# Designing a minibinder for a DUF4065 domain-containing protein

The target is a DUF4065 domain-containing protein from Mycobacteriales.

Target sequence: MASVHDVAAYLVDKFGVLGTMKLEKLAYYSQAWWVARNSVPLFPEHLEAWRMGPVCPELYVCHRRQNFVDSWAWGDVDALTSVEKQHIDAIADVYGAYSGFRLGDMTHQERPWNIAMAKGQNSTIEIEDMRSFFRERDTAGA

Starting minibinder: MTPEEEFRRMYGDNPELYAAYYSFVRFYPELAGALLARLRLSPNATLDELETIMEAVVASSEDEDAWR

Modelled complex:
């Protein structure tokens, strides 16, 4: 099973220089769509509902107070399978043109963030809530 | 002058920029002043530039809980 750090390393390598808000949201969408399509998570690290949208605390502690990153030393792109890389590439194709702020605003409109936020600020975003919402979105208009 | 009044003077007829501002202050009312301070240094911001500045204001906040 990949680590969120391997996903982050792949994303940063793909973009060259990546905004830290955008990194967090692309990691979230990578997990959410993966679990919707495969019924298992892409990575084991949990996501939380923060003001700016979903955040992985394991990633956040590595980039806090930085606006951009140009490398991610905590991950290994070679730990990802070709199927996992293709999935992340597709996520980057769909979402990669949006700013981190815009991606955060999109997540504010979606059930997984809202269900977690209703339980309290910074509550865990549950895998099942991501699976069900993005599965619906996939079958409704894929 | 309030941050909202200043923003409106800068961008009041551009509905996309105004909507982005309201989205920002909905979640970060305490950072509206810092946002306007940055905008004074970068007049005529496009929507992409505004959102980049917004990200920078949050990321550079001395309050480590600004993201939370």

All structures and binding outcomes here are computer predictions, not measurements.

## The binder's helices and tail

Problem 1. In the starting design, our first baseline, E51 and E55 touch target S99, G100, F101 and M21, while R68 meets target W50, R51, Q121 and N122. Are E51F, E55K and R68M together predicted to impair binding?

Solution. Yes, severely, and the variant has no reliable pose. Losing two hydrogen-bonding glutamates may matter, but no single mutation can be blamed.

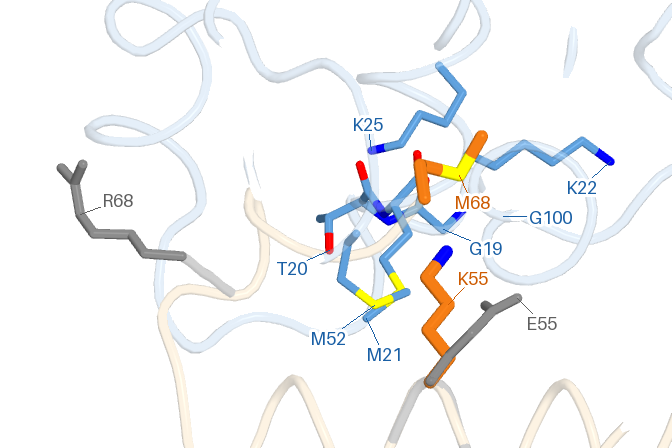
R68M and E55K on the earlier pose near target M21, M52 and G100, with old side chains gray, new ones orange and target residues blue. Dashes in these pictures mark polar contacts in a single prediction; the description keeps to bonds found in a majority of the models.

Problem 2. Binder F27 rests on target H108, and its backbone hydrogen-bonds to target R51. Predict the consequence of F27Y for target engagement.

Solution. Probably no change. Tyrosine keeps both contacts, and its hydroxyl finds no partner. The baseline stays.

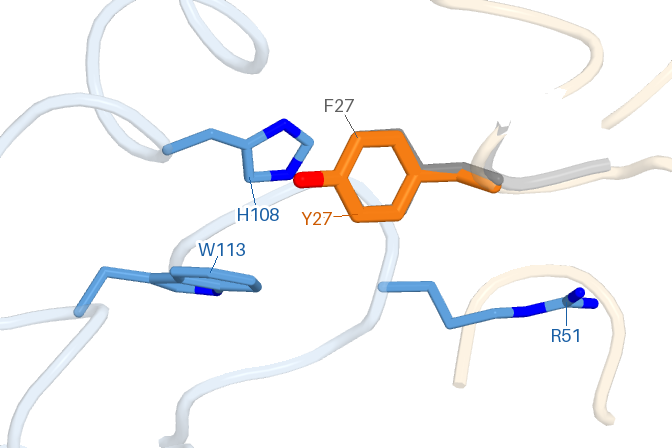
F27Y with target R51, H108 and W113.

Problem 3. V58, in binder helix 4, lies against target M21. Is the V58T variant predicted to bind more strongly or more weakly than the baseline?

Solution. More weakly, with no dependable pose. Threonine has valine's shape, so its polar hydroxyl probably suits the greasy methionine poorly.

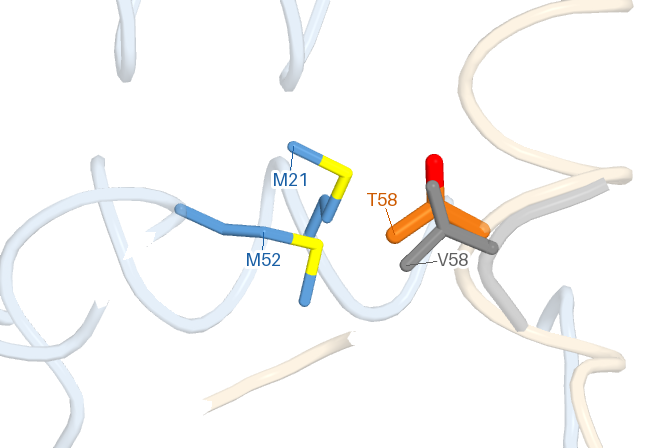
V58T with target M21 and M52.

Problem 4. Binder M54 touches target F101, binder E64 forms salt bridges with target R64 and R65, and binder R68 lies on target W50. Do M54F, E64D and R68F together reduce predicted binding?

Solution. Yes, greatly. Without a trustworthy pose, the effects of two new rings and a shorter acid cannot be separated.

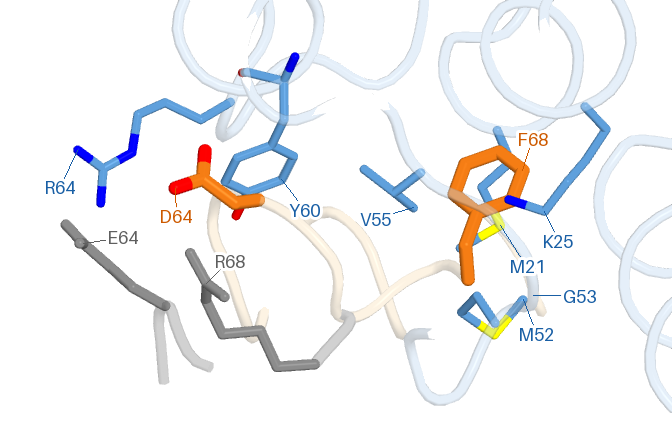
R68F and E64D on the earlier pose near target M52, Y60 and R64.

Problem 5. E30, in binder helix 3, forms a salt bridge with target R51. True or false: E30N changes predicted binding very little.

Solution. False; predicted binding deteriorates and the pose becomes uncertain. Shorter and uncharged, asparagine presumably cannot replace the ion pair.

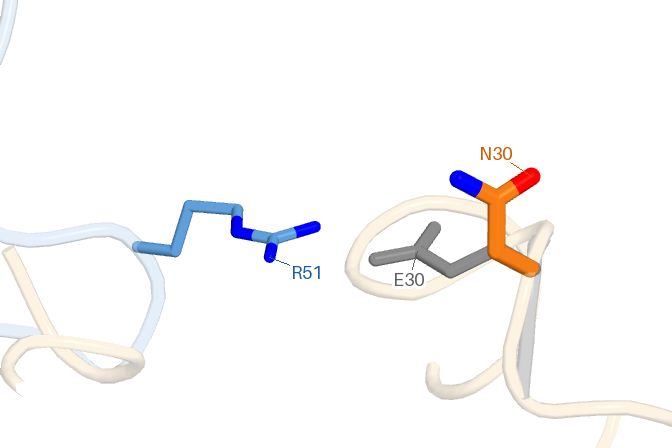
E30N on the earlier pose beside target R51.

## Helices 2 and 4

Problem 6. S23, in binder helix 2, touches target F101 and hydrogen-bonds to target D105. Is predicted binding diminished in the S23V variant?

Solution. No; it is greatly enhanced. Valine gives up the hydrogen bond but nestles against both residues, and binder R68 gains a backbone hydrogen bond to target N122. Nonpolar contact beside the F101 ring is likely worth more than the hydroxyl. This becomes the baseline.

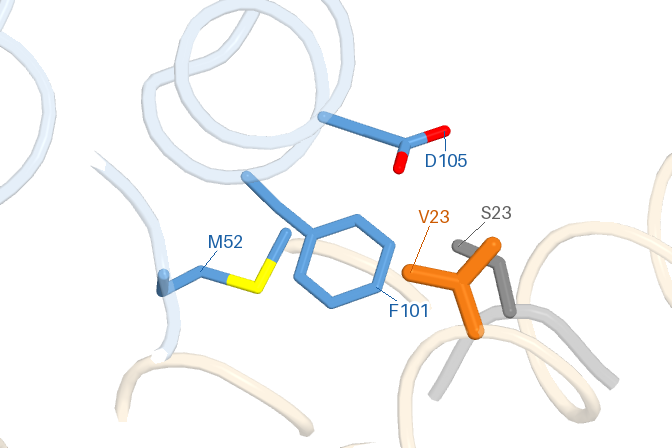
S23V with target M52, F101 and D105.

Problem 7. D48, in binder helix 4, makes no lasting target contact. Is D48E predicted to impair binding?

Solution. No; predicted binding is left intact. Glutamate keeps the charge and also stays clear of the target. A backbone hydrogen bond from binder E64 to target Y60 disappears at no evident cost. The baseline keeps D48.

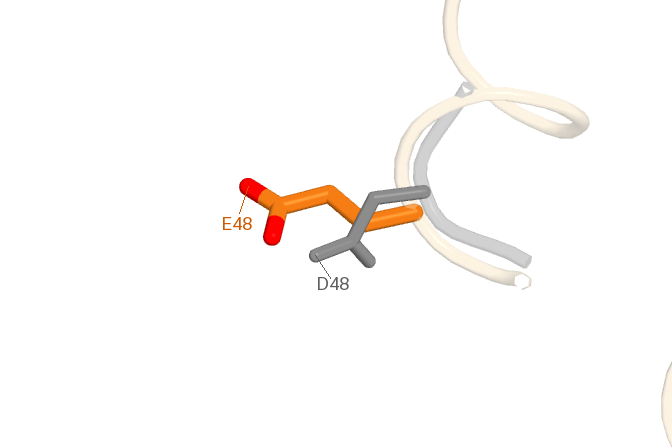
D48E, with no target residue close enough to draw.

Problem 8. A59, in binder helix 4, touches target N67. What should A59N do to target engagement?

Solution. It probably strengthens it. Asparagine hydrogen-bonds to target N67, leans on target R65 and bonds to it through the backbone. Binder T52 now reaches target F68, though binder E64 loses its bond to target Y60. An amide seems to suit this polar loop better than a methyl. A59N joins the baseline.

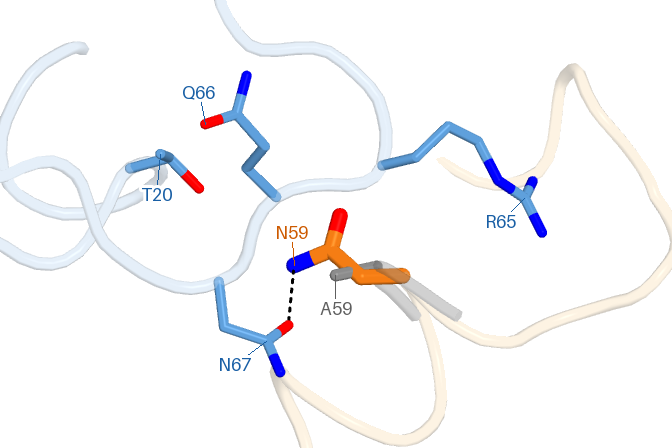
A59N with target R65, Q66 and N67.

Problem 9. Binder E51 hydrogen-bonds to target S99 and lies against S99 and F101. Which better describes the E51Q variant in prediction: a stronger binder than the baseline, or a weaker one?

Solution. A weaker one. Glutamine keeps the hydrogen bond and the F101 contact but fits less closely against S99. The negative charge may matter, with target R102 nearby, although no salt bridge is modelled.

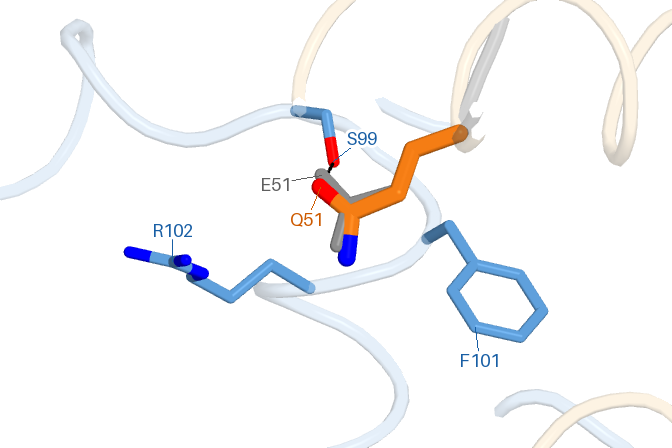
E51Q with target S99, F101 and R102.

## The C-terminal tail

Problem 10. Binder R68 lies on target W50 and makes backbone hydrogen bonds with target R51 and N122. Does R68Y reduce predicted binding?

Solution. Yes, it reduces it. Tyrosine keeps the W50 and R51 contacts, rests on N122 and bonds to target Q121 instead. Farther away, binder T52 leaves target F68 and binder N59 loses its backbone bond to target R65. Those shifts, or the lost positive charge near target E48, could be responsible.

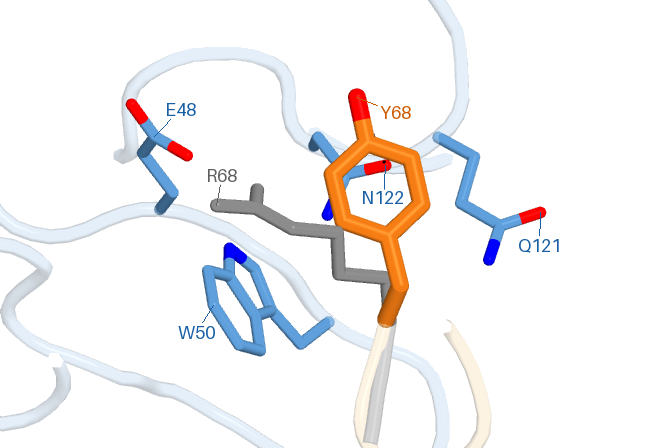
R68Y with target E48, W50, Q121 and N122.

Problem 11. Binder A66 only grazes target R51. True or false: A66E leaves predicted binding almost unchanged.

Solution. False; it deteriorates. Glutamate gains a salt bridge and a backbone hydrogen bond to R51. Binder R68 also pairs with target E48, and binder V23 reaches target M52, while binder N59 loses its backbone bond to target R65. These contacts, mostly gains, do not explain the decline.

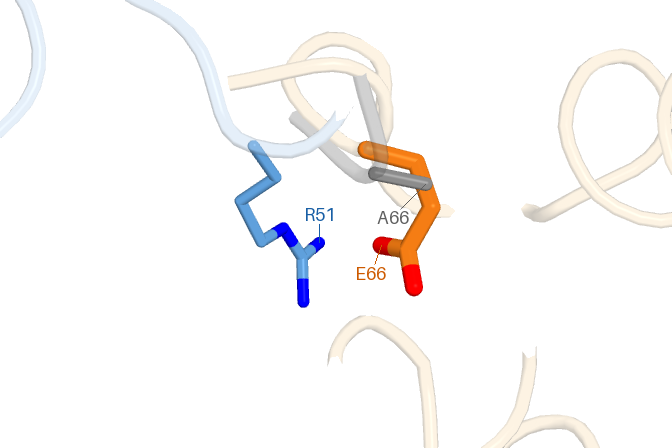
A66E with target R51.

## The surfaces around target F101 and R51

Problem 12. Binder F24 and M54 press on target F101, and binder Y28 covers target R51 and M52. Is predicted binding diminished by F24R, Y28S and M54I together?

Solution. Yes, sharply, and no convincing pose remains. Removing two aromatic rings plausibly strips away nonpolar packing, though this step isolates no mutation.

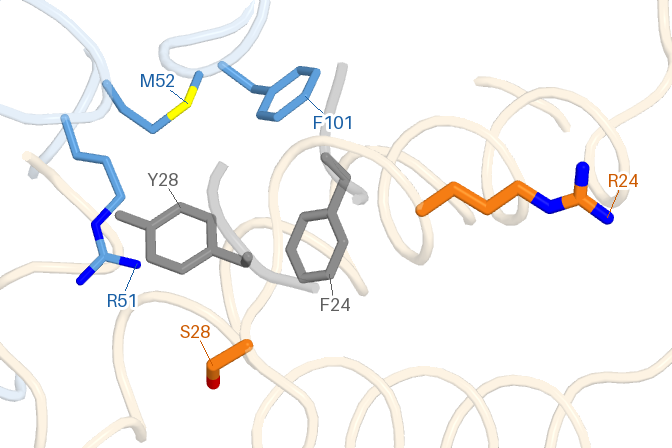
Y28S and F24R on the earlier pose near target R51, M52 and F101.

Problem 13. Binder E51 still touches target S99 and F101, hydrogen-bonding to the serine. Is E51M expected to impair binding?

Solution. Yes, predicted binding is impaired. Methionine touches target S99, F101 and R102 but makes no hydrogen bond. Binder N59 shifts from target R65 toward N67, and binder T52 leaves target F68. Both glutamine and methionine fall short, suggesting that the carboxylate matters.

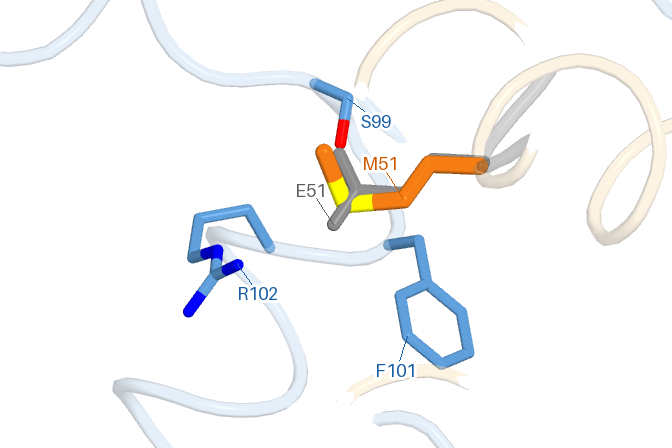
E51M with target S99, F101 and R102.

Problem 14. Binder M10 has no lasting target contact, V23 sits against target F101 and D105, and the backbone of binder E64 bonds to target R64. Predict the consequence of M10L, V23T and E64P for engagement.

Solution. Probably weaker engagement. All three positions keep their contact patterns, while binder N59 trades its backbone bond to target R65 for packing on target N67. A hydroxyl returning beside F101 would fit the lesson of S23V, but the other mutations may contribute.

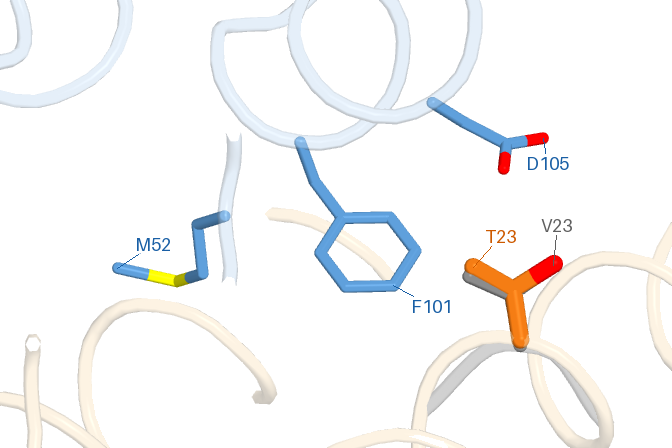
V23T with target M52, F101 and D105.

Problem 15. Binder F27 touches target R51, M52 and H108, V58 lies on target M21, and S60 brushes target R65. With F27Y, V58I and S60D, is the predicted binder stronger or weaker than the baseline?

Solution. Stronger. Y27 keeps its contacts and adds a hydrogen bond to H108. I58 only skims M21, D60 lightly touches target R65 and N67, and binder N59 packs against N67 instead of R65. The new bond may help, as may an acid near arginine, but F27Y alone was neutral on an earlier baseline, so credit stays with the set. All three are carried forward.

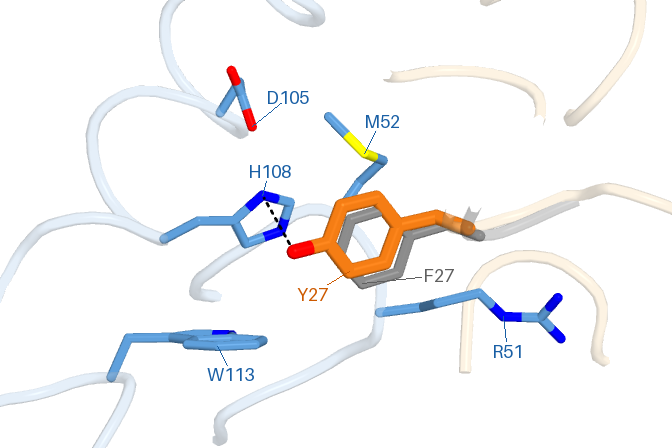
F27Y with target R51, M52 and H108.

Problem 16. Binder Y28 lies across target R51 and M52. Does Y28F reduce predicted binding?

Solution. No, it holds. Phenylalanine covers the same residues, so the hydroxyl looks dispensable. Binder Y27 loses its packing on that pair, and binder W67 its backbone bond to R51, without apparent penalty. The baseline keeps Y28.

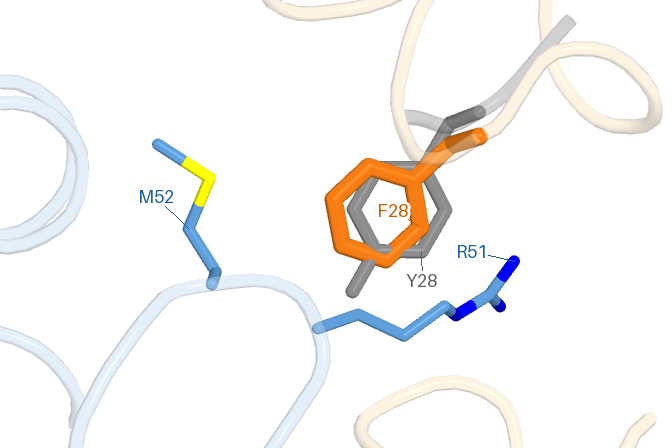
Y28F with target R51 and M52.

Problem 17. Binder E55 touches target M21, G100 and F101 and hydrogen-bonds to the backbone of the last two. True or false: E55M changes predicted binding very little.

Solution. False; it deteriorates. Methionine keeps only the M21 contact. Binder E51 loosens from target S99, W67 loses its backbone bond to target R51, and N59 shifts toward target R65 and Q66. The carboxylate probably caps backbone NH groups at the start of a target helix, which methionine cannot do.

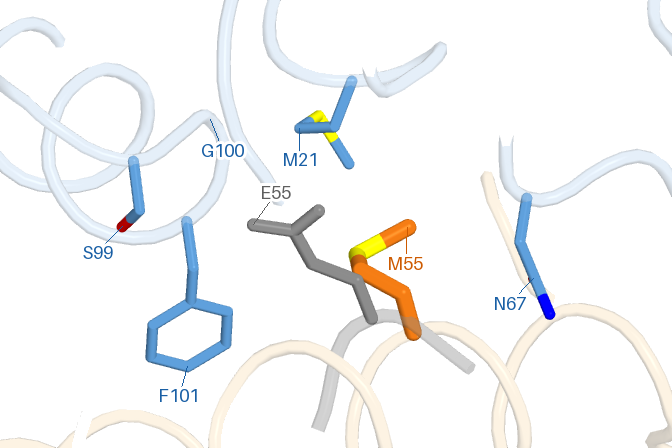
E55M with target M21, G100 and F101.

## The whole interface

The best design comes from step 15 and carries S23V, F27Y, V58I, A59N and S60D. It has a confident modelled interface and is predicted to bind far better than the start.

Final sequence: MTPEEEFRRMYGDNPELYAAYYVFVRYYPELAGALLARLRLSPNATLDELETIMEAVINDSEDEDAWR

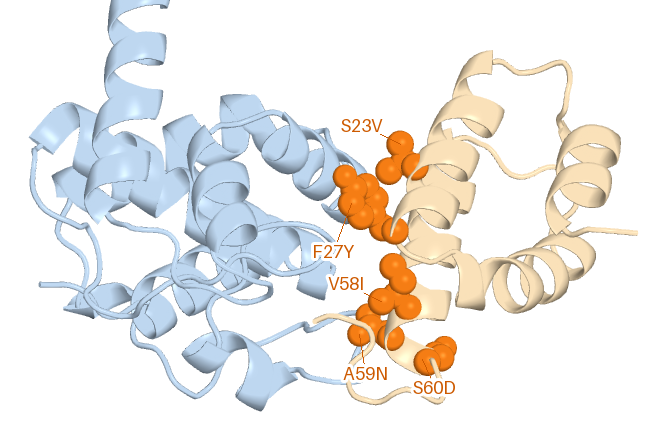
The final complex, with the target pale blue, the binder pale orange and side chains that differ from the start as orange spheres.

The predictions favor nonpolar cover for target F101 from binder V23, F24 and M54, with valine at 23 the clearest single gain. Beside it, they favor glutamates at binder 51 and 55, bonding to target S99 and the G100–F101 backbone.

Around target R51, M52 and H108, they favor binder E30 for its salt bridge and aromatic rings at binder 27 and 28, where phenylalanine and tyrosine are both tolerated. The target's R65–N67 loop suits asparagine at binder 59. In the tail, R68 is preferred to tyrosine against target W50, and W67, never mutated, spans target M21, E24, W50, V55, Y60 and H63.

The predictions argue against neutralizing binder E30, E51 or E55, placing polar threonine at binder 58 beside target M21, or adding glutamate at binder 66, even though it makes a new salt bridge.